An isoleucine at the very end of the chain was the most distinctive residue of this site on the hypoxanthine phosphoribosyltransferase from Bacillota, a purine salvage enzyme. It closed a C-terminal tail that lay near the enzyme's N-terminus, and a 70-residue minibinder spanned both ends with a pair of helices. Every structure and binding effect described here was computed, and none was measured.

Target sequence: MLKSDIKEILITEEQLKRRTEEIGAQITKDYEDKDVILVGVLKGAMPFLCDLMRQIHLPVSIDTICVSSYGAGTVSSGEVQIKKDIDSDIKGKHVIIVEDIIDTGITMAALKNIFCERGAESVEIAVCLDKKERRQKEVFTKYVGFEIPDEFIVGYGCDYAEKYRNLPYICTLYPSVFEHI

Starting binder sequence: QPPPLTEAQLAQKYARMAAEIREGHEKMMAELRAEGDEQGIRFERRYFAERMADLERKYLEKLAQIRARQ

Predicted starting complex, target first:
């Protein structure tokens, strides 16, 4: 049951499905004969990871990582705190970091460096959503689902206060949902 | 940290937020009626009433705080 909180659907379920198929096919081509592991950044990447992995027609391994930024008010610190790390040994493997959204690029740049330091043969990034206007740290994103405006969005794993992650599309909320009077 | 709101600014913010809640409510009600979803209509009416009451309560609390600082 949809709530009246949704202002506008930006990316439909059908658009997400078709774009994920395209990215999966490109990864299949790009990683032929390579030992590939997808590392999903929880919790937001869950829907995209699950849909994407089924569109990659290669033997792939799956792992997850859960991170948080250093406390409120340290936006530009560049610190990444790992809450749950990968279990896999990635030395010599080709890692694809799978994320729901990239905005500043700080977290993704840090994770890319961490996996490179652990001996990954390569580290690439697949993001469902790219907020280029929010970029602060340059980081190459090889696979991008959609570029989106600098708006507060939810759905397809993206949340507000742990709500709306289960929506099958990407949408905006009315500002009154997340603003406080 | 945002600057403190004046009473006029608070009233304007309250009016905007109330209008947004009403707009979402009307759009959702139109969809629910077109689908014949009677359970959804009852839920949406309750949700709308709860949201409006909560917004008004918080507005009045904030207004009292502003007046107490003057």
């Amino acid at each position: 049951m949809l709530k009246s909180d949704i202002k506008e659907i930006l990316i439909t379920e059908e658009q997400l499905k078709r774009r994920t198929e395209e990215i999966g096919a490109q990864i299949t081509k790009d990683y032929e004969d390579k030992d590939v592991i997808l590392v999903g950044v929880l919790k937001g990447a869950m829907p995209f990871l699950c849909d994407l992995m089924r569109q990659i027609h290669l033997p792939v391994s799956i792992d997850t990582i859960c991170v948080s930024s250093y406390g409120a008010g340290t936006v530009s610190s560049g610190e990444v705190q790992i809450k749950k790390d990968i279990d896999s040994d990635i030395k010599g493997k080709h890692v694809i970091i799978v994320e729901d959204i990239i905005d500043t690029g700080i977290t993704m740049a840090a994770l890319k460096n961490i996996f490179c330091e652990r001996g990954a043969e390569s580290v690439e990034i697949a993001v469902c959503l790219d907020k280029k206007e929010r970029r602060q740290k340059e980081v190459f994103t090889k696979y991008v689902g959609f570029e989106i405006p600098d708006e507060f969005i939810v759905g397809y794993g993206c949340d507000y206060a742990e709500k709306y992650r289960n929506l099958p599309y990407i949408c905006t909320l009315y500002p009154s949902v997340f603003e406080h009077i | 940290q945002p600057p403190p709101l004046t009473e006029a600014q608070l009233a304007q913010k309250y009016a905007r937020m109330a209008a947004e809640i009403r707009e979402g409510h009307e759009k959702m009600m139109a969809e629910l009626r077109a689908e014949g979803d009677e359970q959804g209509i009852r839920f949406e009416r309750r949700y709308f009433a709860e949201r409006m009451a909560d917004l008004e309560r918080k507005y009045l609390e904030k207004l009292a705080q502003i007046r107490a600082r003057q």

In the starting model, the binder's L10, K13, Y14, M17, L55 and Y59 surrounded that isoleucine, I181. Farther along helix 1, E20 and E23 met the target's Y174 to S176 stretch, while E44, Y47 and R51 on helix 2 faced the target's S4 and D5. Each mutant was built on, and compared with, the best design so far, called the reference. Mutations always refer to the binder.

The first mutant combined K13E and R51L. K13 had hydrogen-bonded to the backbone of the target's H180 and leaned on I181, and R51 had formed a salt bridge with the target's D5. The result was a large predicted loss. No reliable pose emerged, so new contacts could not be read, but leucine cannot form a salt bridge and glutamate cannot donate a hydrogen bond as lysine does. Either could have been responsible.

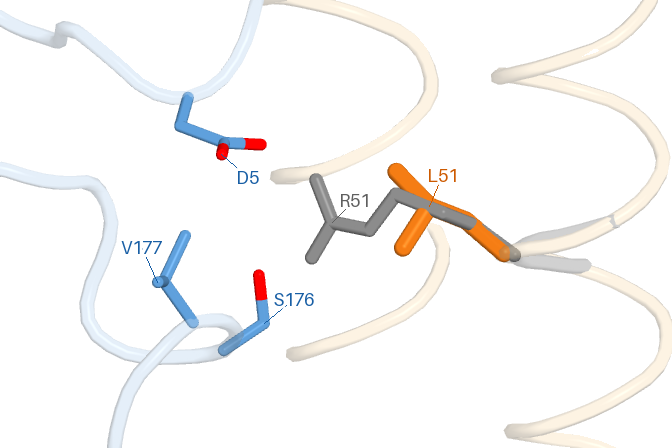
R51L overlaid on the earlier pose near the target's D5, S176 and V177, with the old side chain gray, the new one orange and target residues blue. In every panel, a dashed line is a polar contact in that particular model; some don't hold up in repeat predictions, and the text doesn't count them.

G24I came with Y47L. G24 on helix 1 had only grazed the target's S4 and Y174, whereas Y47 lay against D5 and hydrogen-bonded to it. The pair was predicted to be strongly deleterious, and the binder's placement became uncertain. Leucine lacks the tyrosine hydroxyl, and isoleucine may have crowded a close approach that glycine allowed.

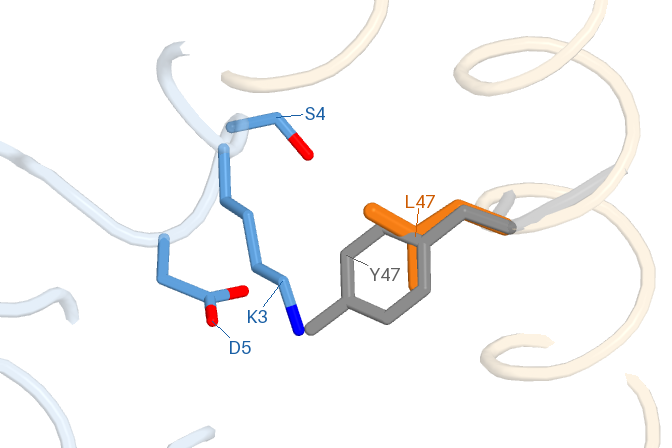
Y47L laid onto the earlier pose, with the target's K3, S4 and D5.

Another mutant paired G40Y, at a helix 2 position with no consistent target contact, with Y47R, which replaced the ring beside the target's D5. These were expected to reduce affinity sharply, and they yielded no trustworthy complex. Arginine could in principle pair with aspartate, so perhaps the ring's shape mattered more than charge, although the bulk added at position 40 was an equally open explanation.

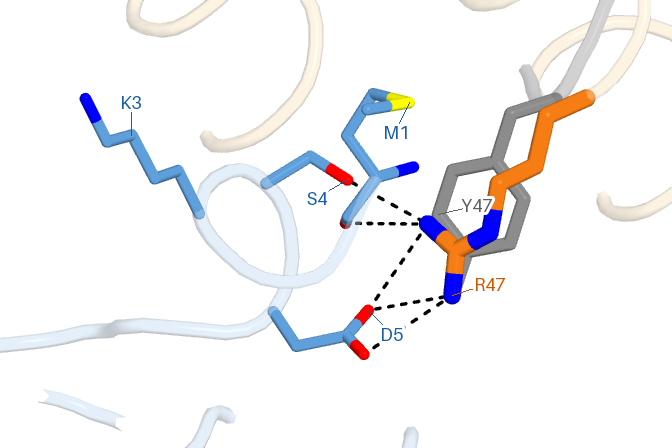
Y47R shown with the target's M1, K3, S4 and D5.

E31G and L55G put a glycine into each helix. E31 had made no lasting contact with the target, while L55 had rested against I181. The mutations were predicted to destabilize the complex severely, leaving its geometry unresolved. Removing the leucine would open the nonpolar cradle around I181, and glycines may also have weakened the helices themselves.

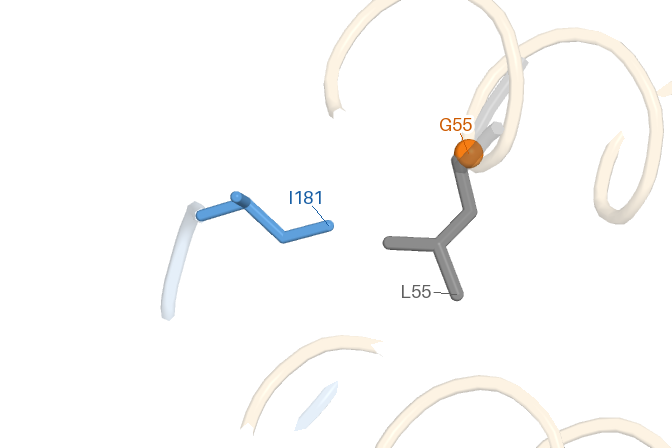
L55G shown with the target's I181.

G24D was then combined with R51L, changing the glycine that skimmed the target's S4 and Y174 and the arginine paired with D5. A large predicted loss followed, with no dependable pose. Both mutants carrying R51L had now fared badly, consistent with D5 needing a positive partner, but neither isolated it. Here a carboxylate had also been introduced close to the target surface.

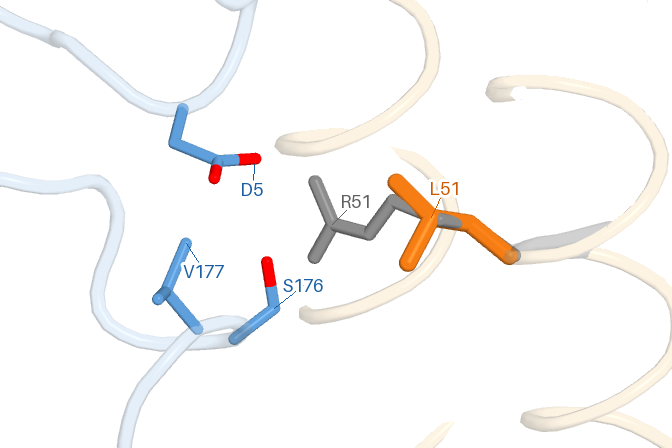
R51L superimposed on the earlier pose beside the target's D5, S176 and V177.

K27R and R51K exchanged the two kinds of basic side chain. K27 on helix 1 had hydrogen-bonded to the target's Y174 and the backbone of K7, and R51 had held the salt bridge to D5. This mutant gave a predicted gain and became the reference. R27 now bonded to the backbone of the target's K3 and I6, while K51 kept the D5 bridge and added a hydrogen bond to S4. Arginine's branched head can donate to several carbonyls at once, and the shorter lysine apparently fitted S4 and D5 together. The benefit could not be divided between them.

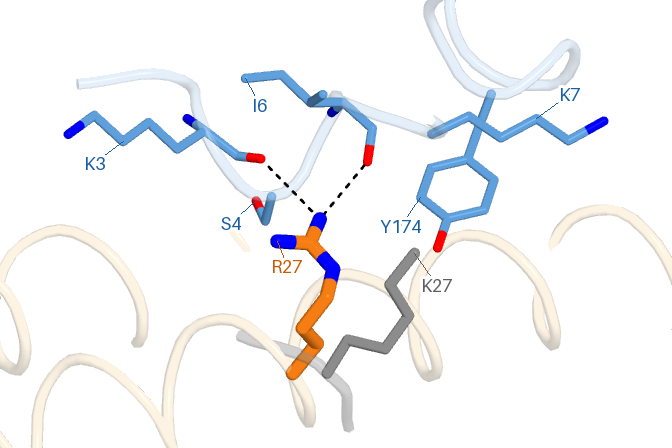
K27R shown with the target's K3, S4, I6, K7 and Y174.

On that background came Y14F and M17L. Y14 had touched the target's I181, and M17 had stretched across S176 and I181. The combination was predicted to be deleterious. F14 still met I181, but L17 retained only S176. The binder's I21 picked up contact with S176, while E20 lost its packing and a hydrogen bond there. Leucine, shorter and branched, probably could not span the tail as methionine had, though the missing hydroxyl at position 14 may have contributed.

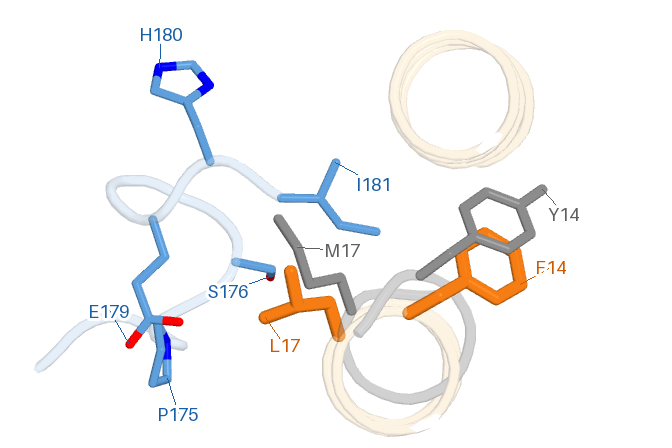
M17L and Y14F shown with the target's P175, S176, E179, H180 and I181.

E23F and R27A changed two residues a helical turn apart. E23 had lain against the target's Y174 and hydrogen-bonded to it, and R27 had held the backbone of K3 and I6. Together they were expected to reduce affinity. F23 kept contact with Y174 without the hydrogen bond, and A27 made no steady contact. Nonpolar packing apparently did not repay the lost polar links.

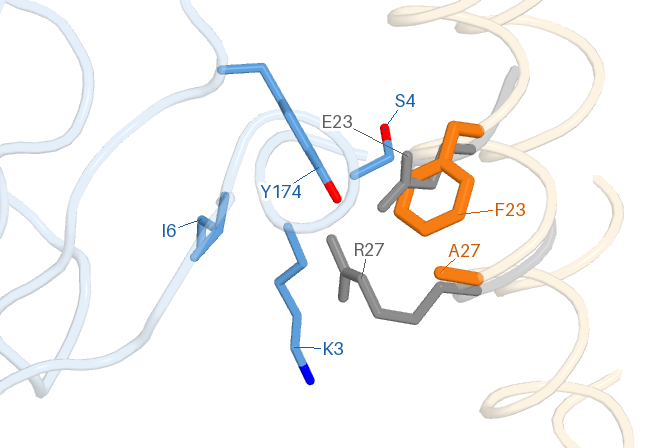
R27A and E23F shown with the target's K3, S4, I6 and Y174.

E20S was tested with K58V. E20 had covered the target's Y174, P175 and S176, hydrogen-bonding to both the backbone and side chain of S176, whereas K58 on helix 2 merely brushed I181. The predicted loss was large, and the binder could not be placed with confidence. Serine was probably too short to reproduce the glutamate's bonds, and valine is also a poor helix former.

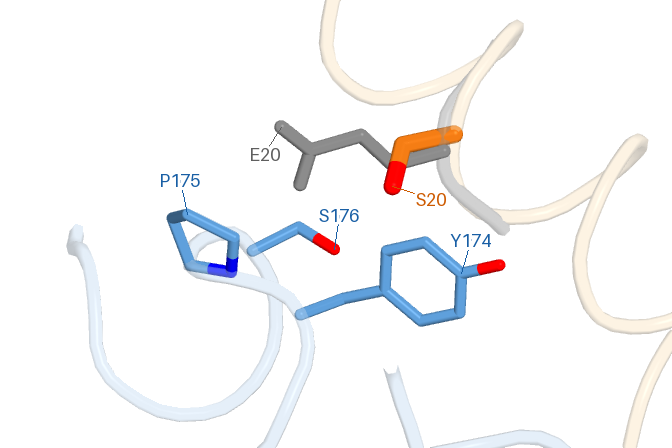
E20S laid onto the earlier pose, with the target's Y174, P175 and S176.

M17F and M28E replaced two methionines on helix 1, the former touching the target's S176 and I181 and the latter K3 and S4. They were predicted to stabilize the complex, and both were carried forward into a new reference. F17 lay against S176, E179, H180 and I181, its broad ring covering more of the tail. E28 kept the contacts with K3 and S4. A negative charge near that lysine might have helped, but no salt bridge appeared. The wider coverage by F17 was the more visible explanation, although it was not tested alone.

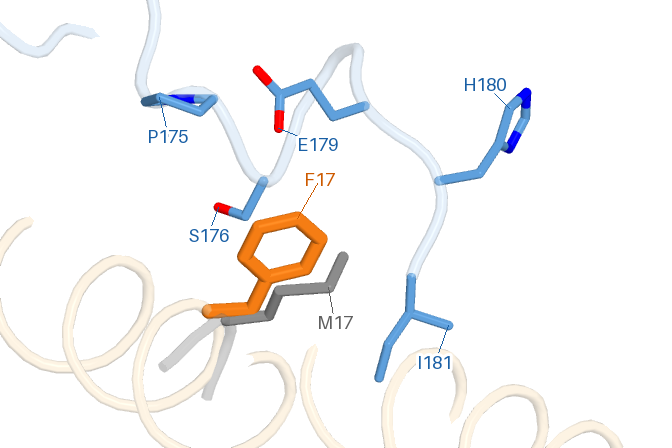
M17F shown with the target's P175, S176, E179, H180 and I181.

Next were R27Y and Y47A. In this reference, R27 bonded to the target's Y174 as well as the K3 and I6 backbone, and Y47 contacted L2 and D5, hydrogen-bonding to D5. The mutant was predicted to be highly deleterious. Y27 found no steady partner, and A47 only grazed the target's M1. The binder also lost the E23 bond to Y174, the E44 bond to S4 and the F43 contact with L2. Its E28 gained contact with M1 and a bond to the S4 backbone, and E31 formed a salt bridge with K3. The target's N-terminus seemed to have settled differently, with the new contacts failing to compensate.

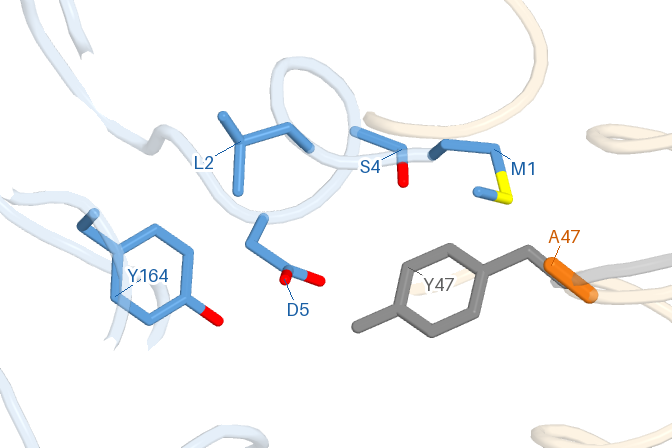
Y47A shown with the target's M1, L2, S4, D5 and Y164.

E20Q and G24Q placed glutamines at the glutamate bonded to the target's S176 and at the glycine lying near S4 and Y174. They were expected to reduce affinity greatly, and no credible pose was found. Glutamine preserves glutamate's length but not its charge, which may have weakened the bonds to S176. Alternatively, position 24 may have had no room, since every side chain tried there had accompanied a large predicted loss.

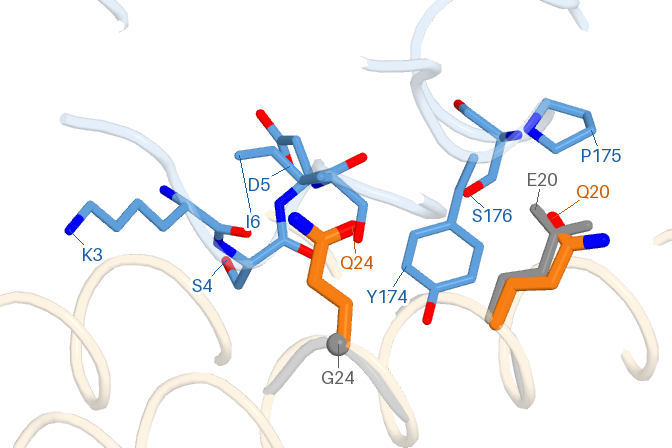
E20Q and G24Q overlaid on the earlier pose, with the target's K3 to I6 and Y174 to S176.

K13T and K58F altered two lysines by the target's tail, where K13 had bonded to the H180 backbone and contacted I181, and K58 had just reached I181. The pair was predicted to destabilize the complex markedly, and the binding mode was left undefined. Threonine probably could not reach H180. Losing both positive charges near the acidic end of the target chain may also have mattered.

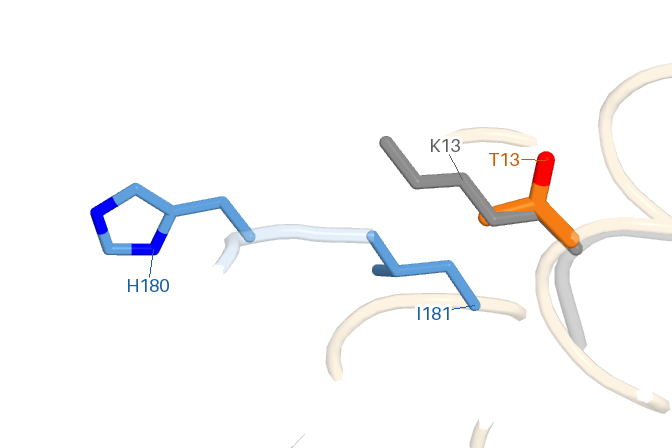
K13T laid onto the earlier pose, with the target's H180 and I181.

E20Y and K51Y put tyrosines in place of the glutamate engaging the target's Y174 to S176 stretch and the lysine bonded to S4 and D5. This brought a large predicted loss and no reliable model of the interface. Bulky neutral rings were presumably poor substitutes where charged groups had made well-directed bonds.

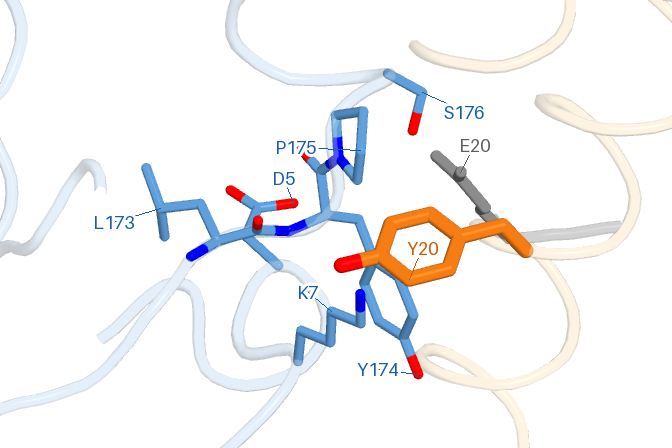
E20Y superimposed on the earlier pose, with target residues including Y174, P175 and S176.

E23D was paired with K58Y. E23 had hydrogen-bonded to and rested on the target's Y174, while K58 had sat at the fringe of I181. The mutations were predicted to be severely deleterious, with no convincing pose. Aspartate might have fallen short of Y174, yet the earlier E23F mutant had lost that bond and still docked. Suspicion therefore also fell on position 58, where every replacement had accompanied a large predicted loss, though its faint contact did not explain why.

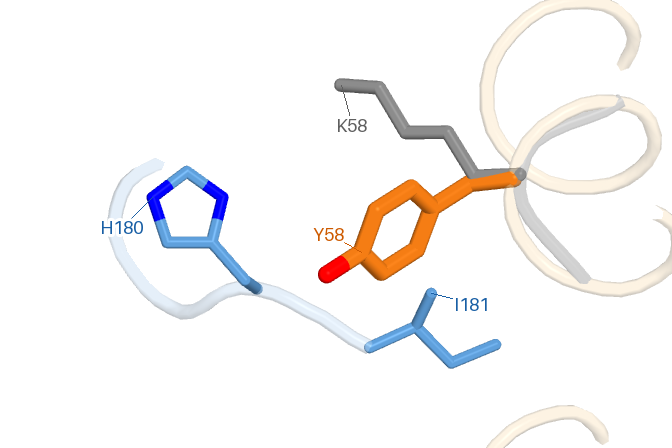
K58Y laid onto the earlier pose, with the target's H180 and I181.

Y14H and F17L changed the tyrosine beside the target's I181 and the phenylalanine spanning S176, E179, H180 and I181. The outcome was a predicted loss. H14 kept its contact with I181, but L17 held only S176. As in the previous leucine mutant, the binder's I21 gained contact with S176 and E20 lost a hydrogen bond to it. The same pattern with a different residue at position 14 pointed toward leucine at 17 as the likely cause.

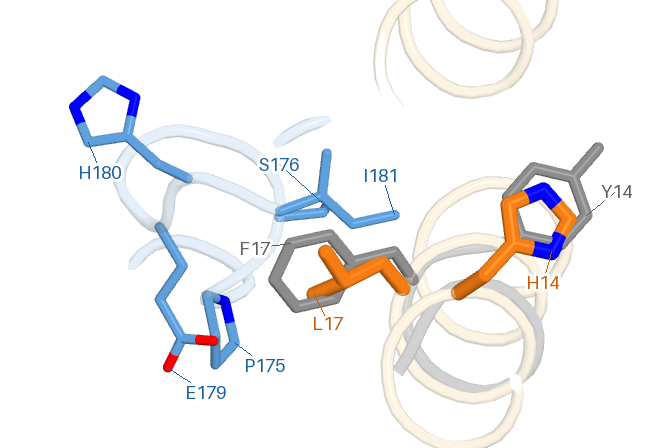
F17L and Y14H shown with the target's P175, S176, E179, H180 and I181.

The best design overall was thus the reference carrying M17F, K27R, M28E and R51K. It had a confidently modelled interface and a large predicted gain over the start.

Final binder sequence: QPPPLTEAQLAQKYARFAAEIREGHEREMAELRAEGDEQGIRFERRYFAEKMADLERKYLEKLAQIRARQ

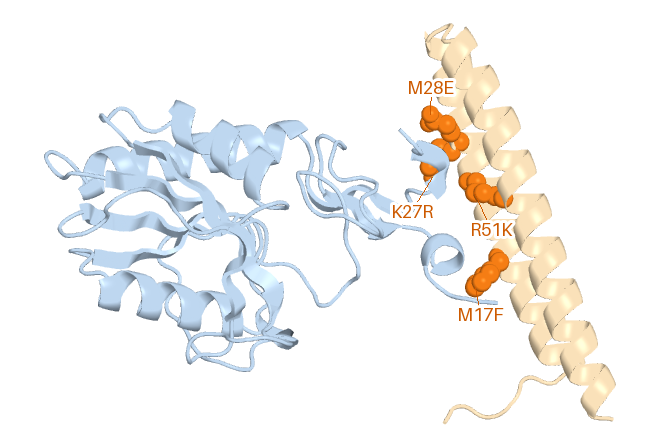
The whole final complex, with the target pale blue, the binder pale orange and side chains that differ from the start as orange spheres.

The predictions favored a binder that held both ends of this target, with the caveat that all mutations were tested in pairs. At the C-terminal tail, they favored enclosing I181 with the binder's L10, Y14, L55 and Y59, a broad aromatic ring at 17, and a lysine at 13 reaching the H180 backbone. Glutamates at 20 and 23 suited the target's S176 and Y174. At the N-terminus, the preferred arrangement was arginine at 27 for the exposed backbone, tyrosine at 47 and lysine at 51 for D5, and E44 bonded to S4, supported by E28 and F43. The changes to avoid, on these predictions, were leucine at 17, any enlargement of G24, glycines introduced into the helices, replacement of K58, and shorter or uncharged substitutes for the charged residues that bonded to the target.